Student: The target is a Streptomyces restriction endonuclease, or possibly one domain of it: MVLLGTAAIGGLRWHREVARRRGGRYSAAELSRLDDRGLTVAATRMLRRDGWHVVDVGEPGRPRLYASRQGRQLDVGFRPVDSADEGGSGFAPLREVGRPGPDGLLRVVVHRGDFSRADVLWASRQGGVLLDGNQLGRWAAGSRLDELGL

The starting design is an 84-residue minibinder: GEIKKFKIRVLDDDTDEFEEYEFIVTNFDADDDNPSLTITRKSDGKTWTASKKQVKKYEKMVKDDADDDEKVPFLAGLIDVSQL

Predicted structure:
Amino acid sequence: MVLLGTAAIGGLRWHREVARRRGGRYSAAELSRLDDRGLTVAATRMLRRDGWHVVDVGEPGRPRLYASRQGRQLDVGFRPVDSADEGGSGFAPLREVGRPGPDGLLRVVVHRGDFSRADVLWASRQGGVLLDGNQLGRWAAGSRLDELGL
Amino acid sequence: GEIKKFKIRVLDDDTDEFEEYEFIVTNFDADDDNPSLTITRKSDGKTWTASKKQVKKYEKMVKDDADDDEKVPFLAGLIDVSQL
């Protein structure tokens, strides 16, 4: 009796959690458990939530999302989820995500952790945007990219 | 080097899997009078054709030996992803 009631409640909650993630909303705990593929899926869903058409143009193991919306384009790269939060010296590059292009293409790099000051300076010289773990968490909770300063 | 073919992946919301699409560059001619660049989806033969400005830009990327990481997104941008 109690076990059947508990299973039914657990099943309804699980369906709601799946639907929420498919809608592009993730808790901080969920984000922290994602592997690289999971983060690519999450970013795709969050972009789609905000009306972007999204394709992955990267290589296996090196995802790179190209997103488009009303004449605007994003080139979204990722630091690997296993990279240390040590910052700049290990930061491999906005070169891997491309350079800011003409015609309104904006380059974005996503990481669950922090970027170093050196990363920030390097990215601003390249014209790119870094979404660190705090900004990624706000985005995953429902903030729009334009509310984050994009 | 010019790209002969490339792949993109699109997340399918119904299956939660990325679906892979393969495209072939079926025509690339940087002729000054009639530049052309055509991309064909391998599965059904649907085509997308670049504007003259886009062909000249791709030609420059090829001449400058741009990385595939720059050329593939450029070519993917010729595709209207709403039509996939």

How does it sit?

Tutor: Its first strand pairs with a target strand, backbone to backbone, through binder R9 and target D56. Binder L11 and F18 rest against a target helix around V41, while I8 and V81 cover target V55. Acidic binder residues, including D13, D16 and D69, meet target arginines. Every structure and binding outcome here is a computer prediction, not a measurement.

Student: Which way does affinity move with K7E, D13E and D67K?

Tutor: It is predicted to stay put. E13 keeps the salt bridge to target R48, and position 7 only grazes the target either way. K67 gives up a bridge to target R95, which seems dispensable.

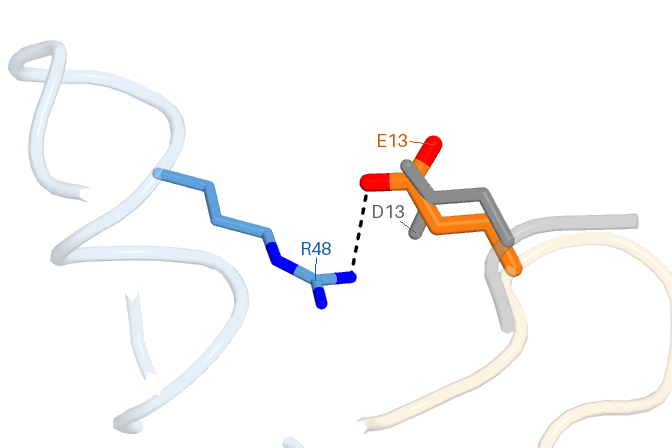
D13E beside target R48, with the old side chain gray, the new one orange and target residues blue. Each close-up shows one of several predicted models, with close polar atoms joined by dashes; a bond that most other predictions lack is treated as absent in the text.

Student: Suppose the current lead, still the starting design, acquires R9T and D69T. Where does binding go?

Tutor: Sharply downward, in the prediction. T9 keeps the backbone pairing but loses arginine's salt bridge to target D56 and hydrogen bond to the G58 backbone, probably for lack of reach and charge. T69 also loses its bonds to target R62 and R64, so either mutation could contribute.

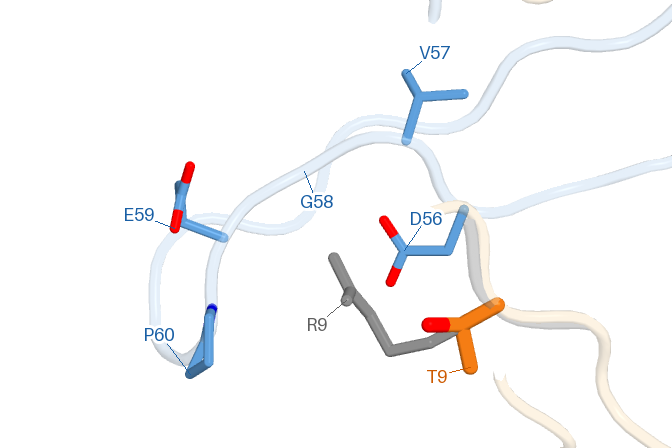
R9T beside target D56, V57 and G58.

Student: Claim: the F18I, G77N and S82A variant binds better than the current lead. Agree?

Tutor: Disagree; it is expected to bind worse. The F18 ring lies against target T40 and V41, whereas the smaller isoleucine only brushes R37. N77 gains contact with target Y66, and A82 loses a faint touch on H53. The missing ring is a plausible cause.

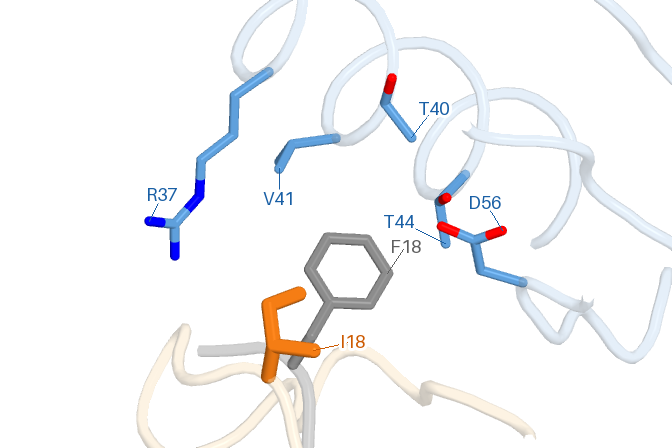
F18I near target R37, T40 and V41.

Student: Are D69N and V81N tolerated without loss of affinity?

Tutor: Yes, with predicted affinity about unchanged. N69 drops the bridge to target R62 but keeps its backbone hydrogen bond to R64. Polar N81 only skims target H53 and V55, where valine nestles, at no evident cost.

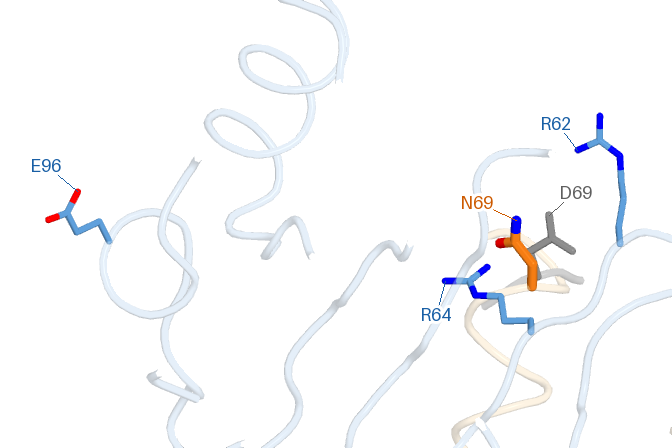
D69N near target R62 and R64.

Student: Are D13N, D69G and E70M likely to reinforce the interaction?

Tutor: No, it is likely left as is. N13 loses the bridge to target R48, and M70 has no lasting contact. Even glycine at 69 keeps the backbone bond to target R64, suggesting that this side chain matters little.

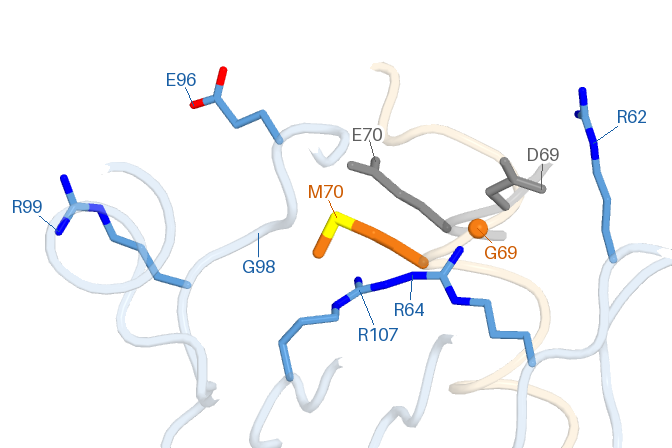
D69G and E70M near target R62, R64 and R99.

Student: Are L11V, F18L and D69E likely to harm binding?

Tutor: Yes, the predicted harm is large, and no reliable pose emerges. In the current lead, L11 sits against target V41 and T44, its backbone bonded to R48, with F18 alongside. Shrinking both may leave that helix poorly covered, though the new contacts are unknown.

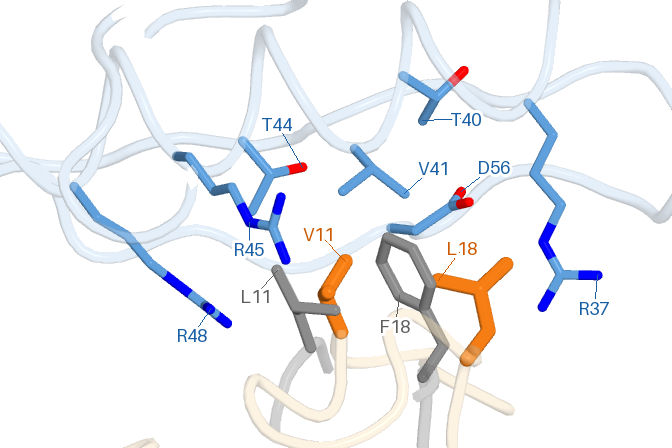
L11V and F18L with target T40, V41, T44 and R48.

Student: Which direction does affinity take with I8L and T26S?

Tutor: Essentially none, as modelled. Leucine at 8 shifts from target V55 to V57, trading one hydrophobic neighbour for another. Position 26 stays off the interface.

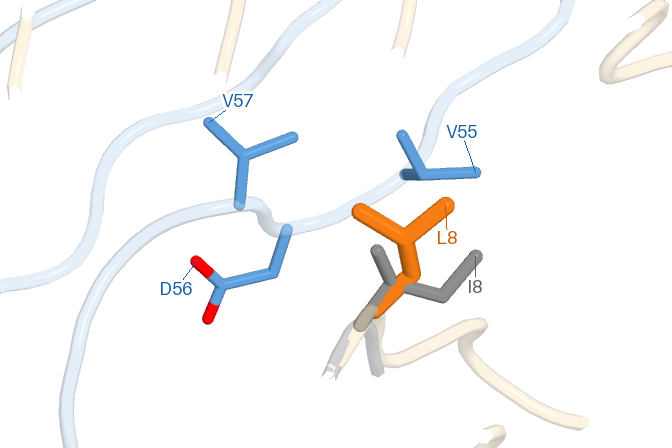
I8L beside target V55 and V57.

Student: If the current lead took on F18V and D67Y, how would binding move?

Tutor: Downward, most likely. Like isoleucine, V18 leaves target T40 and V41 and only grazes R37, and binder E17 again loses its bridge to R37. Y67 trades the target R95 bridge for contact with E96. Since D67K is tolerated in the first candidate, I suspect position 18.

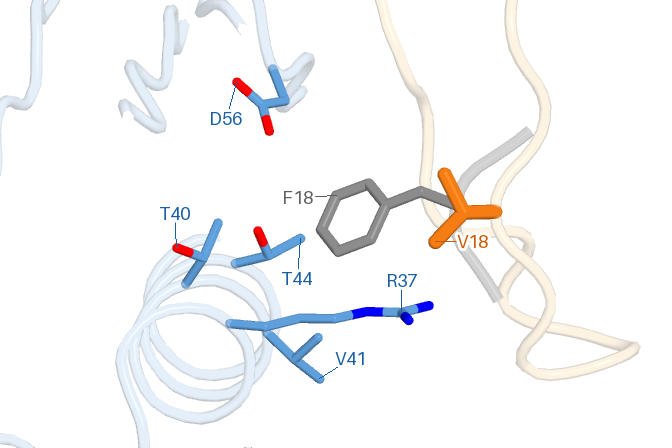
F18V near target R37, T40 and V41.

Student: Claim: I8L, K57S and V81L make a better binder. Agree or disagree?

Tutor: Agree, it is predicted to bind better, and it becomes the current lead with all three mutations. L81 keeps target H53 and V55 and also reaches Y66, while L8 spans V55 and V57. S57 lets go of target P102. Fuller hydrophobic coverage of the target's sheet may explain the gain, but no mutation is isolated.

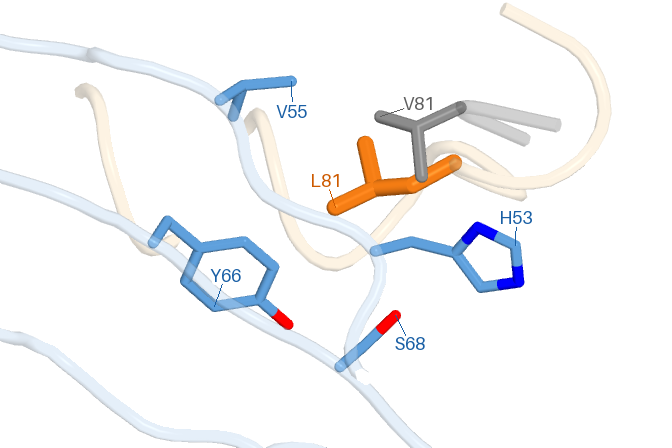
V81L among target H53, V55 and Y66.

Student: Can this lead take D16E and L81F without losing affinity?

Tutor: No, predicted affinity falls. F81 extends to target S68, but binder S82 loses its contact with H53. E16 keeps the bridge to target R45, loses R22 and bonds to R37 through its backbone. The ring may be too bulky, or the longer acid misplaced; added contacts alone do not ensure a gain.

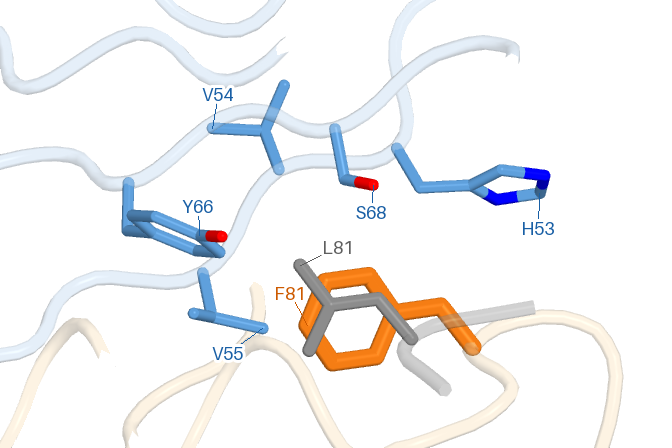
L81F among target H53, V55, Y66 and S68.

Student: Would L11Q and S82K reinforce the interaction?

Tutor: No, they are expected to undermine it badly, and the prediction settles on no dependable pose. Glutamine would put a polar amide where leucine meets target V41 and T44. Lysine would replace the serine against target H53, adding positive charge near an arginine-rich surface. Either could hurt, though position 11 is changed in both candidates that lose their pose.

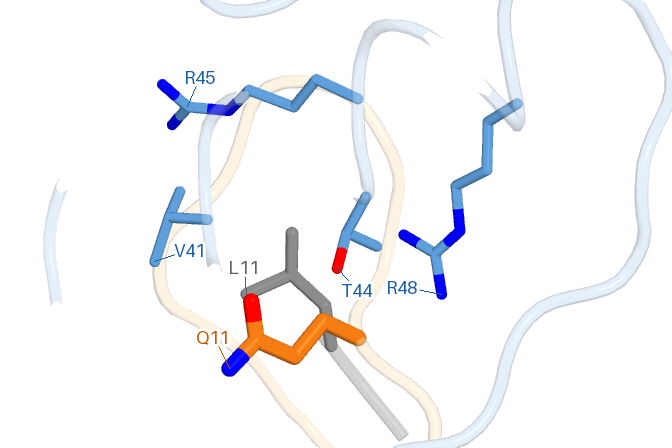
L11Q laid onto the earlier design's pose, beside target V41, T44 and R48.

Student: Are L8Y and L11Y likely to be harmful?

Tutor: Yes, likely harmful. Y8 keeps target V55 but loses V57, and Y11 keeps V41 and the backbone bond to R48 but loses T44. The binder shifts, and its D16 swaps target R22 and R45 for R37. The rings may be too large for the sites leucine fills.

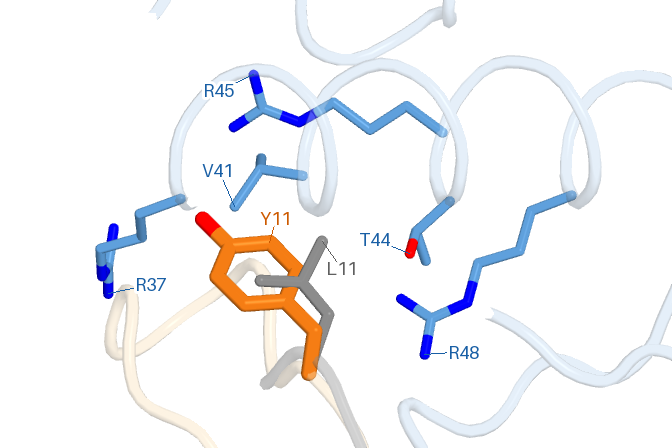
L11Y near target V41, T44 and R48.

Student: Where does affinity go with L8I and Y21H?

Tutor: Upward, by prediction, and both mutations enter the current lead. I8 touches target V55 and V57 just as leucine does, and position 21, on the second strand, has no stable target contact before or after. Binder E70 gains a bridge to target R99, but the mutated residues' own contacts do not explain the gain.

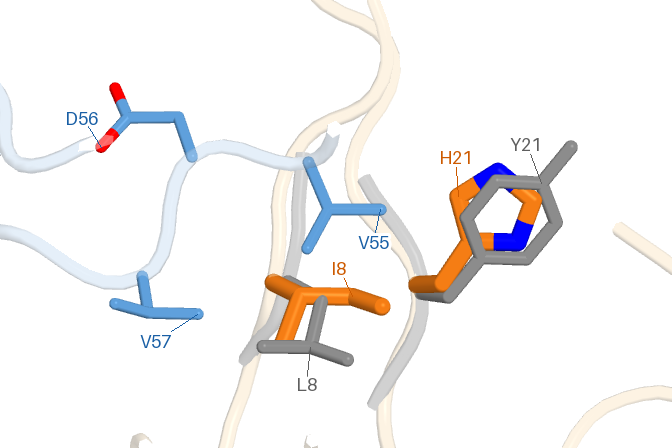
L8I and Y21H, with target V55, D56 and V57.

Student: Imagine this lead acquires I8L and F74Q. Which way would binding move?

Tutor: It probably stays flat. Position 8 still covers target V55 and V57, so isoleucine and leucine look interchangeable. Q74, on the second helix, gives up phenylalanine's contact with target P102, apparently a minor one.

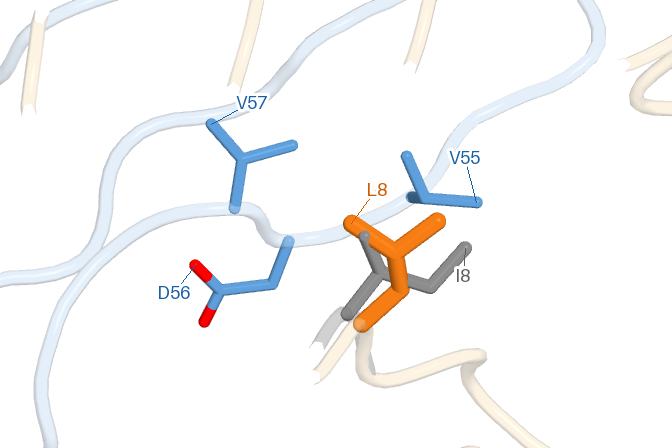
I8L against target V55 and V57.

Student: Claim: the I8M, E17D and F18W variant beats the current lead. Agree?

Tutor: Disagree; it is predicted to be about equal. M8 holds the same target valines, and position 17 only brushes R37 either way. W18 keeps target T40, V41 and D56 and adds T44, which fits a preference for an aromatic ring there.

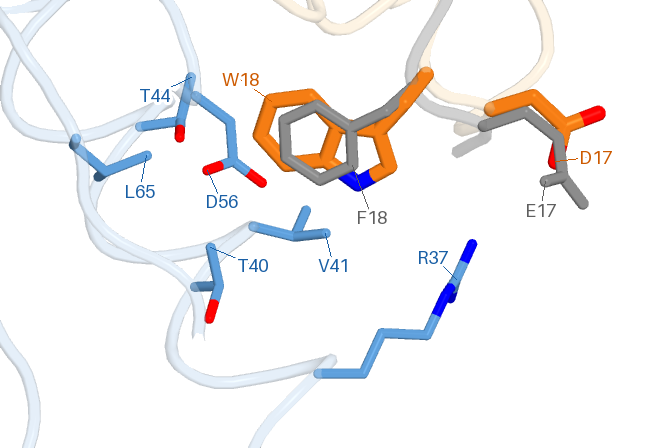
F18W and E17D near target R37, T40, V41 and T44.

Student: Are A66E and P73V tolerated without loss of affinity?

Tutor: Yes, and predicted affinity even improves, so both are kept. On the second helix, P73 touches target V57, whereas V73 lies against R64, Y66 and D75. Binder E70 trades its bridge with target R99 for one with R64, despite nearing the like-charged D75, and D69 loses its backbone bond to R64. E66 makes no lasting contact. Valine's new packing may be the reason, though the two mutations only appear together.

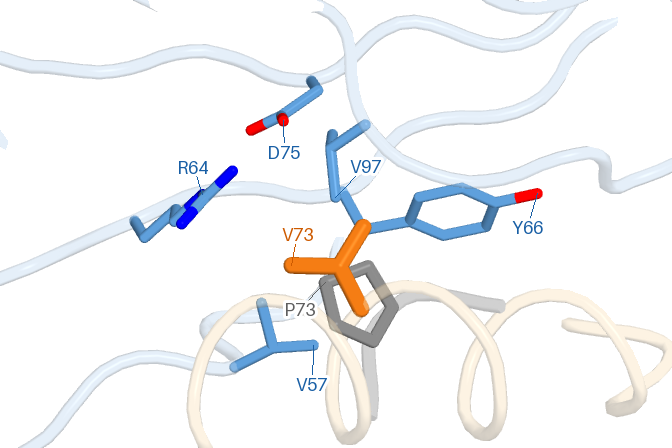
P73V among target V57, R64, Y66 and D75.

Student: Which design is best overall?

Tutor: That last candidate, which carries Y21H, K57S, A66E, P73V and V81L. It is predicted to bind far better than the start, with a confidently modelled interface. Its sequence is: GEIKKFKIRVLDDDTDEFEEHEFIVTNFDADDDNPSLTITRKSDGKTWTASKKQVKSYEKMVKDDEDDDEKVVFLAGLIDLSQL

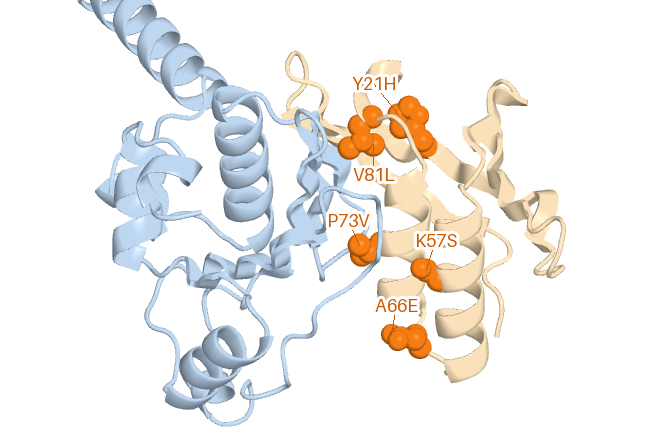
The whole final complex, with the target pale blue, the binder pale orange and side chains that differ from the start as orange spheres.

Student: So what does this target want from a binder?

Tutor: The predictions favor strand pairing with target D56, with arginine at binder position 9 adding a salt bridge. Against the target helix around V41, they favor leucine at 11 and an aromatic ring at 18. On the target's sheet, they favor isoleucine, leucine or methionine at 8, valine at 73 and leucine at 81, the last two both reaching Y66. Acids at 13, 16, 69 and 70 complement target arginines, though the charges at 13, 69 and 70 look expendable.

Judging from candidates with several mutations each, the predictions argue against threonine at 9, valine, glutamine or tyrosine at 11, smaller aliphatic residues at 18, and possibly bulky rings at 8 and 81.